# Shaping an antibody against ribosomal protein L38

The antibody Fv studied here covers a largely helical face of eukaryotic 60S ribosomal protein L38. That surface mixes leucines with basic and polar side chains and runs into a proline-rich loop.

Target: MPKQIHEIKDFLLTARRKDARSVRIKRAKGAVKFKVRCSRYLYTLCVHDADKANKLKQSLPPGLSVQEI

Starting design: VH: EVQLVESGGGLVQPGRSLTLSCGASGFTFKAYAMHWVRQAPGKGLEWVSGISGDSSSTGYADSVKGRFIISRDNAKNSLYLHMRSLTAEDTALYYCAKVNGAYWGGNGGESYWGQGTLVTVSS VL: QSVLTQPPSVSAAPGQKVAISCSGSTSNIGLLGVSWYQQFPGTAPKLLLYDDDKRASGIPDRFSGSKSGTSATLGITGLQTGDEAVYFCSTWDFFENKRLFGGGTKLTVL

Computed backbone of the complex, before any changes:
């Protein structure tokens, strides 16, 4: 079930959960979407600043499968 | 068994260049980001640079930005640090470190370290 | 200059416990995971803890980590003379896009 996250801090905390399995990164016009798959929910963060999106990608926790579309 | 072996250190004059190498074994090298971390004699640890597992992204400390270039050759399981315009403040033991994750900014820490290679910059 | 602040030294007797603090900011400790390293003279650093409180492989549970706000703490109980070393904290600074190490804390076991 999709859920929206509005801040990078909350996304990073969600991606550090023990039930986080994978992250998908999709670039769209004007935004980069980060989706973290946990046991029950798919959490989505929209990042509009390309530099912040690149920094977020590099800060993803170890052990997650990361896929770029 | 994870092994990281640094080489290429030595005595160089200020303004010169030097390339450090790190041979890696015991793990799937391309799956992990790598760091260079240095330690001046009697001092603490200073992160120098990082590179993602696939080489798609790099990062640098402010003190070396524009002078140092990190690179890797995944076919040879090798990490490199190309250092230019060296100064006495670059004198340190340089460690190669395996990051616990594919991205150089990951929160898993530097899980394995080599023994270091000494760079001395002096007239 | 270090962004992460550690006390330069701490000491305690064998069998006792110590806590080593690491102070940062909302852009680093307050946002991302903290790692801790042990370094004996003449050797490379060794990872003790990562992601605030997770022990690296082979690290006994008398080493523990915690975080409150922008401050992290390494706890060591049941001190042994073999624990004399320098301890470094480290984390990522998200906004400056760089890895930070604290200045190190020398532990003396008296």
């Amino acid at each position: 079930m999709p859920k929206q996250i509005h801040e990078i801090k909350d996304f990073l905390l969600t991606a550090r959960r023990k039930d986080a399995r994978s992250v998908r990164i999709k670039r769209a016009k004007g935004a980069v979407k980060f989706k973290v798959r946990c046991s029950r929910y798919l959490y989505t963060l929209c990042v509009h600043d390309a530099d912040k999106a690149n920094k977020l990608k590099q800060s993803l926790p170890p052990g997650l499968s990361v896929q770029e579309i | 068994e994870v092994q990281l072996v640094e080489s290429g250190g030595g005595l160089v004059q200020p303004g010169r260049s030097l390339t450090l190498s790190c041979g890696a074994s015991g793990f799937t090298f391309k799956a992990y980001a790598m760091h260079w971390v240095r330690q001046a004699p009697g001092k603490g640890l200073e992160w120098v640079s990082g590179i993602s597992g696939d080489s798609s992204s790099t990062g640098y400390a402010d003190s070396v930005k524009g002078r140092f270039i990190i690179s890797r050759d995944n076919a040879k399981n090798s990490l490199y640090l190309h250092m230019r315009s060296l100064t006495a403040e670059d004198t340190a033991l340089y460690y190669c470190a395996k990051v616990n994750g594919a991205y150089w900014g990951g929160n898993g820490g530097e899980s394995y370290w080599g023994q270091g290679t000494l760079v001395t910059v002096s007239s | 200059q270090s962004v992460l602040t550690q006390p330069p030294s701490v000491s305690a007797a064998p069998g006792q416990k110590v806590a080593i603090s690491c102070s940062g900011s909302t852009s680093n400790i307050g946002l991302l995971g903290v790692s801790w390293y042990q370094q004996f003279p003449g050797t490379a650093p060794k990872l003790l803890l990562y992601d605030d409180d997770k022990r690296a492989s082979g690290i006994p549970d008398r080493f523990s980590g915690s975080k409150s706000g922008t401050s992290a703490t390494l706890g060591i109980t049941g001190l042994q003379t073999g624990d004399e070393a320098v301890y470094f904290c480290s984390t990522w600074d998200f906004f400056e896009n760089k890895r930070l190490f604290g200045g190190g804390t020398k532990l003396t076991v008296l």

Every structure here is a prediction, and every binding change reflects a computed rating of the interface rather than a measurement. Numbering is sequential along each chain. Antibody residues carry VH or VL, and unprefixed residues belong to the target. Each mutant is built on, and compared with, the best design so far, called the template.

## The CDR3 loops and VL CDR1

Q: VH E110Q and VL K98Q neutralize CDR3 residues with no steady target contact. Is the predicted binder stronger, weaker or unchanged?

A: Essentially unchanged, so the template stays. Neither glutamine makes a lasting contact either.

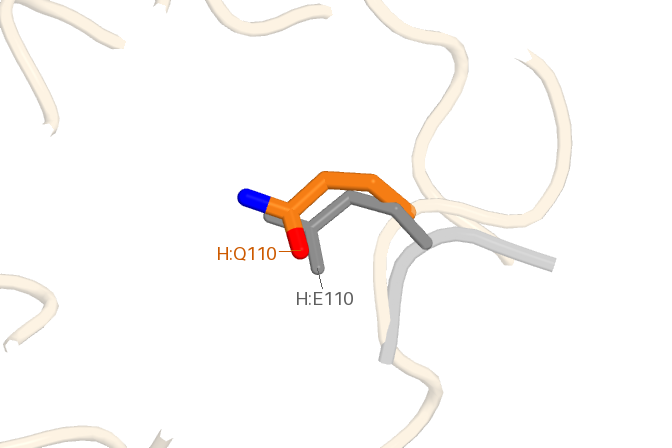
VH E110Q, with the old side chain gray and the new one orange; target residues, blue in these close-ups, are too distant to appear. The close-ups each come from a single predicted structure, whose polar contacts are dashed; the text goes by what most predictions agree on, which may be fewer bonds.

Q: VL L32, in CDR1, packs against L12. Is VL L32D a good or bad idea for predicted binding?

A: A bad idea; it drops. No reliable pose emerges, but a carboxylate is probably a poor neighbor for leucine.

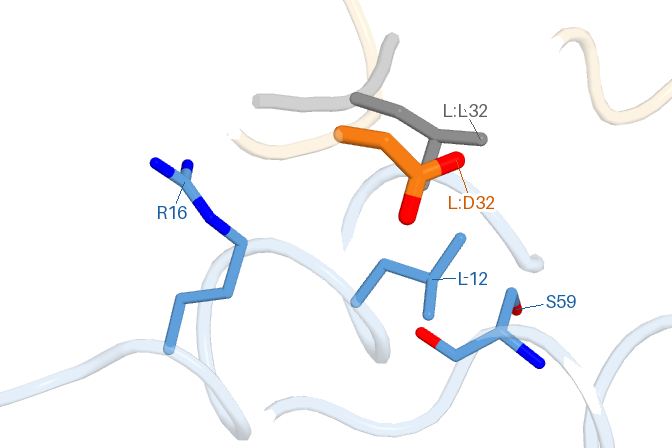
VL L32D with target L12, R16 and S59.

Q: In CDR3, VH N100 grazes P62, while VH W104 packs on and hydrogen-bonds to Q58. Do VH N100V and VH W104F make the modelled association less stable?

A: No, more stable, and this becomes the template. The valine packs on P62, plausibly suiting its nonpolar ring. The phenylalanine keeps the packing and backbone bond to Q58, losing the side-chain bond. VH S57 also reaches Q58 and VH N107 reaches R16, so credit cannot be assigned.

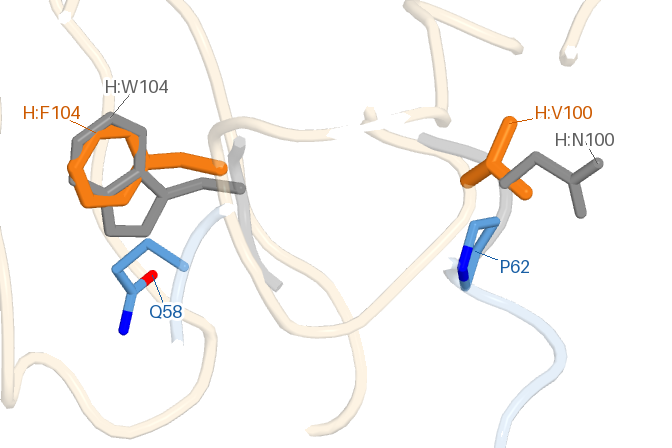
VH W104F and VH N100V with target Q58 and P62.

## Around target Q58 and R16

Q: VH S57, in CDR2, hydrogen-bonds to N54 and packs on Q58; VH G106 brushes Q58 and S59. Where do VH S57L and VH G106Y fall: stronger, weaker or unchanged predicted binding?

A: Weaker. The leucine packs on N54 and the tyrosine on S59, L60 and P61. The lost serine bond or the bulk replacing glycine may outweigh that packing.

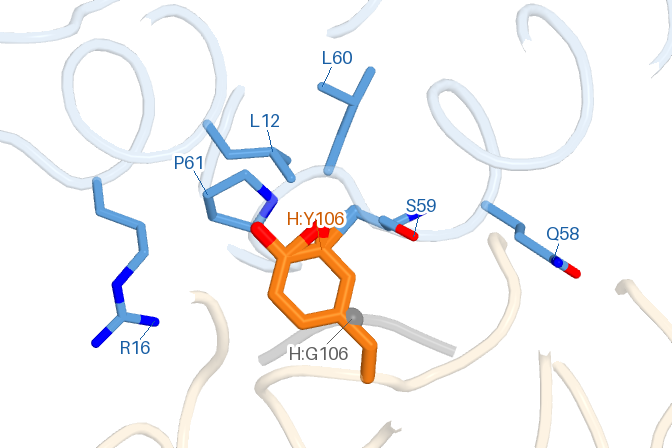
VH G106Y with target residues including S59, L60 and P61.

Q: VL G33 lightly touches R16, and VL W92 lightly touches S59. Are VL G33D and VL W92K a good idea?

A: No, predicted binding drops. The aspartate forms a salt bridge with R16, and the lysine hydrogen-bonds to S59 and the Q58 backbone. However, VH N107 loses R16 and VH G105 loses its backbone bond to Q58, so the new contacts may merely displace others.

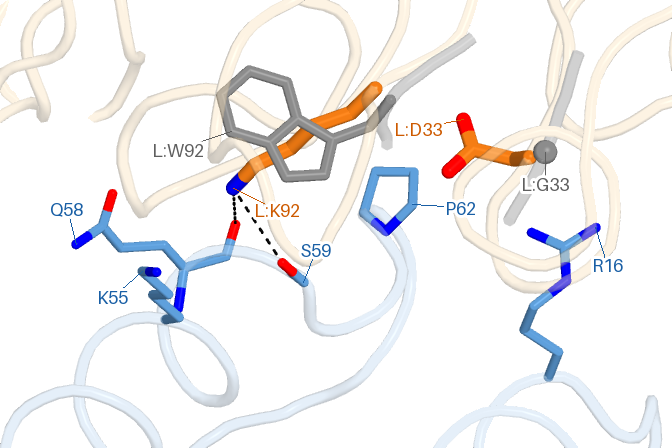
VL W92K and VL G33D with target residues including R16, Q58 and S59.

Q: VL D51, in CDR2, forms a salt bridge with R16. Does VL D51L destabilize the predicted complex?

A: No, stability is about the same, and the template stays. The leucine packs on P62 and bonds to R16 through its backbone, perhaps offsetting the lost bridge.

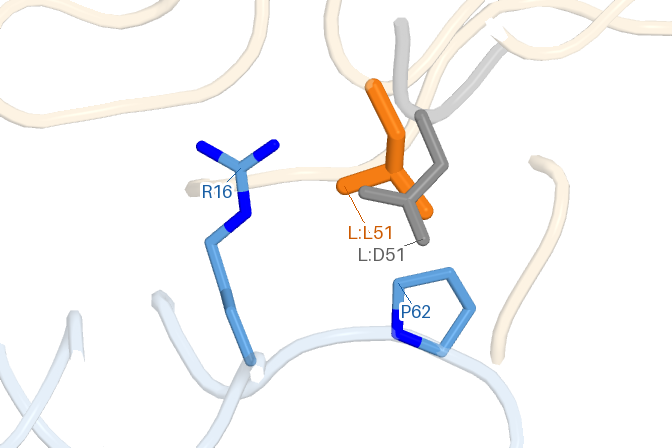
VL D51L with target R16 and P62.

Q: VH S57V replaces the serine contacting N54 and Q58, and VH G108M a glycine skimming P62. Stronger, weaker or unchanged in the prediction?

A: Weaker. The valine has no steady contact, and the methionine still only skims P62. Losing the serine's contacts and the VH G105 bond to Q58 may explain it.

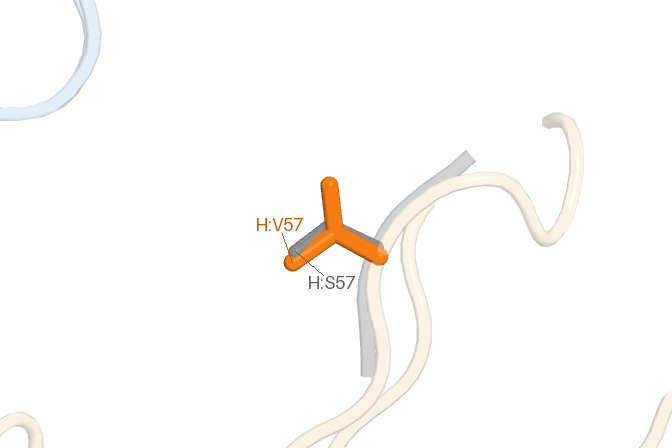
VH S57V, with the old binder laid onto the new pose and no target residue near enough to draw.

Q: VH S57T alters that same serine, while VL L32F enlarges a leucine now just brushing L12, R16 and S59. Good idea or bad?

A: Neither; predicted binding holds steady, as does the template. The threonine hydrogen-bonds to Q58 and the phenylalanine packs on L12 and S59, though VH N107 loses R16. Both plausibly pass by preserving the old residue's chemical character.

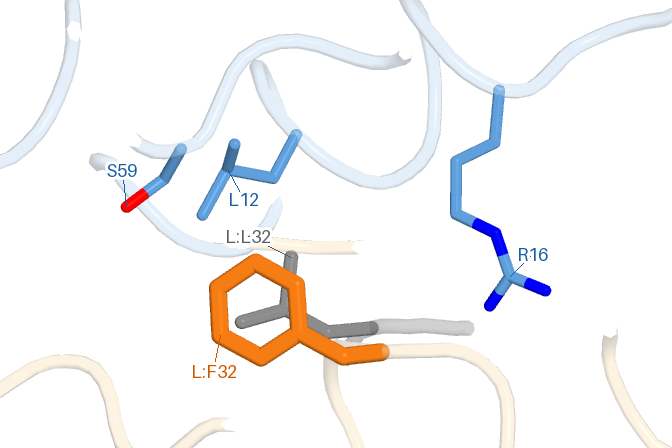
VL L32F with target L12, R16 and S59.

## Where the CDRs meet the target helices

Q: VL W92 grazes S59, and VL F94 packs among I8, L12, K55, L56 and S59. Do VL W92K and VL F94Y make the computed association less stable?

A: No, more stable, and both enter the template. The lysine hydrogen-bonds to S59. The tyrosine keeps the packing and adds hydrogen bonds to K55 and the L56 backbone. VL W92K also appeared in a losing pair, so the tyrosine may matter, but neither is isolated.

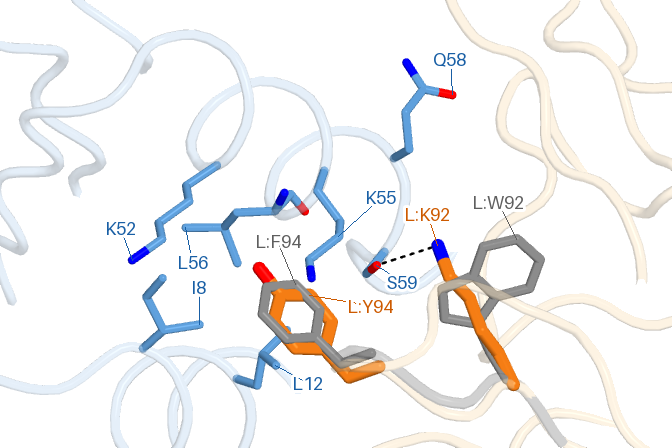
VL F94Y and VL W92K with target residues including I8, L12, K55, L56 and S59.

Q: VH N107 now packs on P61 and P62, and VL K92 bonds to S59. Is the predicted binder stronger, weaker or unchanged with VH N107W and VL K92Q?

A: Much weaker. The tryptophan packs on R16 and P61, the glutamine has no steady contact, and VL Y94 loses L56. Added bulk, the missing S59 bond, or both could be responsible.

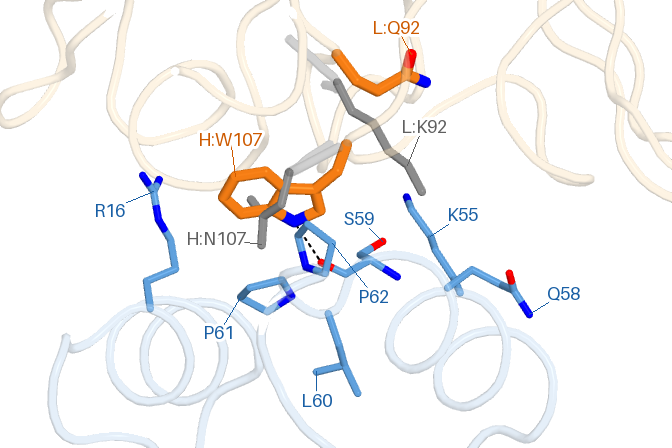
VH N107W and VL K92Q with target residues including R16, S59, P61 and P62.

Q: VL F95, in CDR3, contacts K55 through a backbone hydrogen bond. Is VL F95D a good idea?

A: A very good one: predicted affinity rises sharply, giving a new template. The aspartate keeps that bond and adds a salt bridge with K9. This mutation stands alone, and the likely explanation is that an idle ring gives way to a complementary charge.

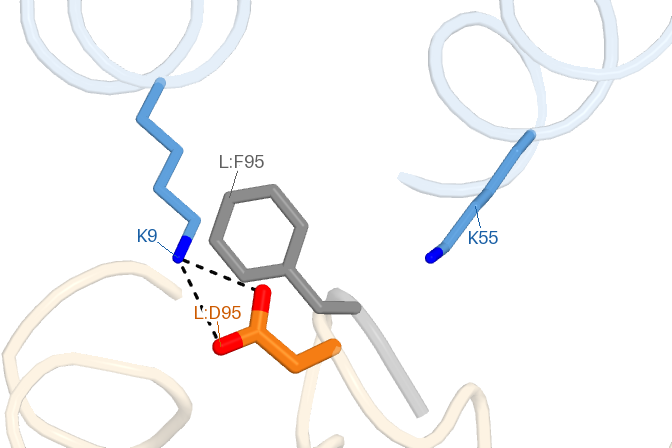
VL F95D with target K9 and K55.

Q: VL G30 barely reaches L13, and VL Y94 nestles among I8, L12, K55, L56 and S59. Do VL G30V and VL Y94F destabilize the modelled complex?

A: Yes, greatly. The valine gains no contact, and the phenylalanine trades L56 for K9. The hydroxyl may help seat the ring, though the valine could share the blame.

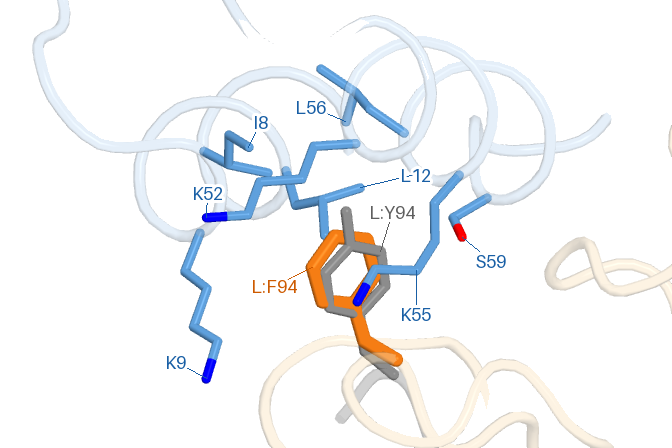
VL Y94F with target residues including K9, L12, K55 and L56.

Q: VH N107 rests on P61 and P62, and VL L32 on L12. Do VH N107Y and VL L32H predict stronger, weaker or unchanged binding?

A: Far weaker. The tyrosine adds L60, but the histidine leaves L12 for S59. VH G106 loses its backbone bond to Q58 and VL Y94 loses L56, suggesting a wider disturbance.

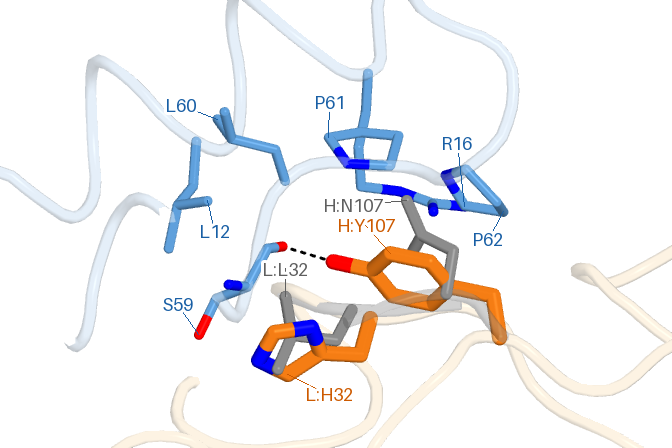
VH N107Y and VL L32H with target residues including L12, S59, P61 and P62.

Q: VL L32H again replaces the leucine on L12, now with VL E96L at a position lacking steady contact. Good idea or bad?

A: Bad; predicted binding falls steeply. The histidine only grazes the target, the new leucine finds no partner, and the same Q58 and L56 contacts disappear. The shared histidine is the likelier culprit, perhaps too polar beside L12.

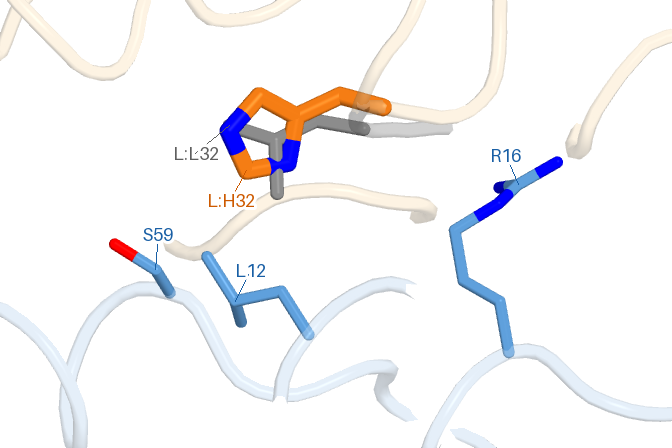
VL L32H with target L12, R16 and S59.

Q: VH S57 packs on Q58, and VL Y94 lies between the helices. Do VH S57T and VL Y94F make the predicted association less stable?

A: Yes. The threonine keeps Q58, while the phenylalanine again loses L56. Since VH S57T was tolerated in an earlier pair, the missing hydroxyl is the stronger suspect.

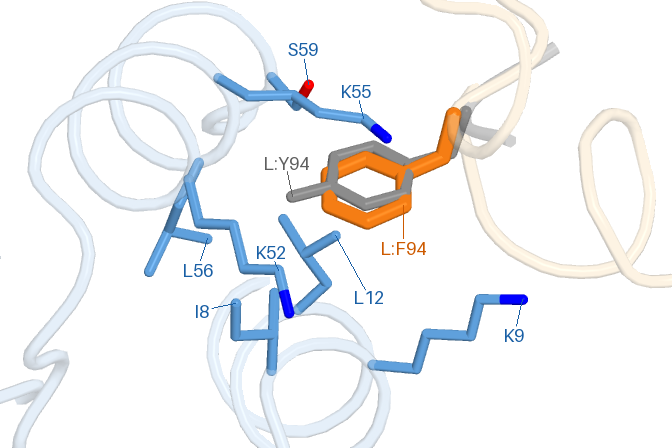
VL Y94F with target residues including I8, L12, K55 and L56.

## VL CDR1 and CDR2, then the CDR3 loops

Q: VL G30 brushes L13, while VL D51 bridges to R16 and packs on P62. Are VL G30A and VL D51E predicted to bind more strongly, more weakly or the same?

A: About the same, so the template stays. Both keep the old contacts, suggesting room for slightly larger side chains.

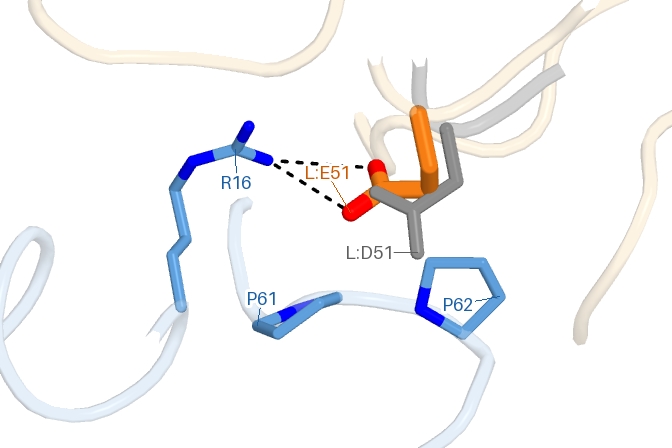
VL D51E with target R16, P61 and P62.

Q: VH Y103 packs on K57 and Q58, and VL Y94 on the patch around L12 and L56. Are VH Y103S and VL Y94I a good idea?

A: No, predicted binding drops heavily. With no trustworthy pose, contacts cannot show which lost ring matters.

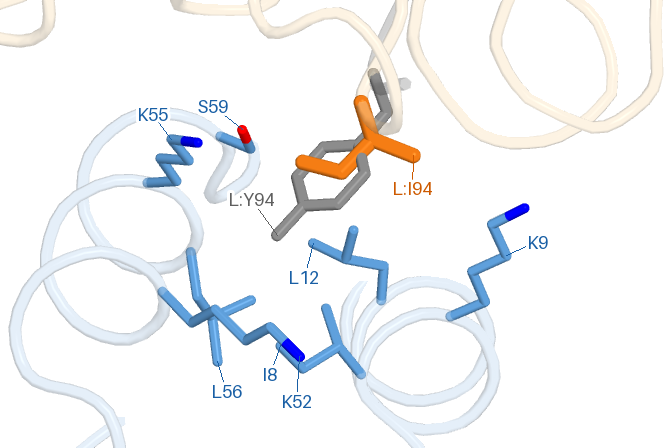
VL Y94I with target residues including I8, L12, K55 and L56.

Q: VH Y103A alone removes the ring on K57 and Q58. Does it destabilize the computed complex?

A: No, stability is about the same, and the template stays. The alanine makes no steady contact, so this ring seems dispensable. That points to VL Y94I in the previous loss.

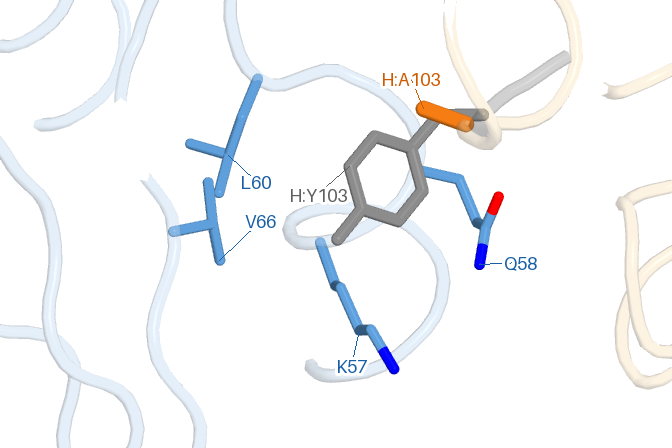
VH Y103A with target K57, Q58, L60 and V66.

## The whole interface

The best design carries VH N100V, VH W104F, VL W92K, VL F94Y and VL F95D. Its interface is confidently modelled, and its predicted binding is far better than at the start.

Final design: VH: EVQLVESGGGLVQPGRSLTLSCGASGFTFKAYAMHWVRQAPGKGLEWVSGISGDSSSTGYADSVKGRFIISRDNAKNSLYLHMRSLTAEDTALYYCAKVVGAYFGGNGGESYWGQGTLVTVSS VL: QSVLTQPPSVSAAPGQKVAISCSGSTSNIGLLGVSWYQQFPGTAPKLLLYDDDKRASGIPDRFSGSKSGTSATLGITGLQTGDEAVYFCSTKDYDENKRLFGGGTKLTVL

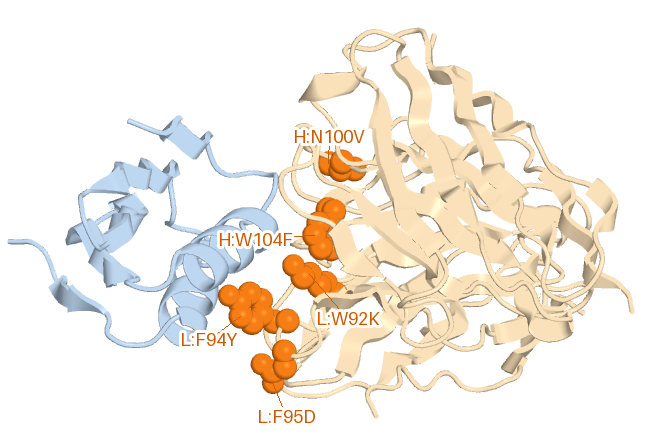
The final complex, with the target pale blue, the binder pale orange and side chains that differ from the start as orange spheres.

The predictions favor tyrosine at VL 94, packed among I8, L12, K55, L56 and S59, and aspartate at VL 95, paired with K9. VL 32 suits a hydrophobic side chain beside L12. Valine at VL's partner position on P62, VH 100, and lysine at VL 92, bonded to S59, fit well, though each arrived with another mutation. Acidic VL D51 and VL D52 meet R16, but VL 51 and VH 103 both tolerate substitution.

The predictions argue against aspartate or histidine at VL 32 and against replacing VL Y94. On evidence from paired mutations, they also discourage aliphatic residues at VH 57 and bulky ones at VH 106 and VH 107, where the CDR3 loop lies along Q58 and the target's prolines.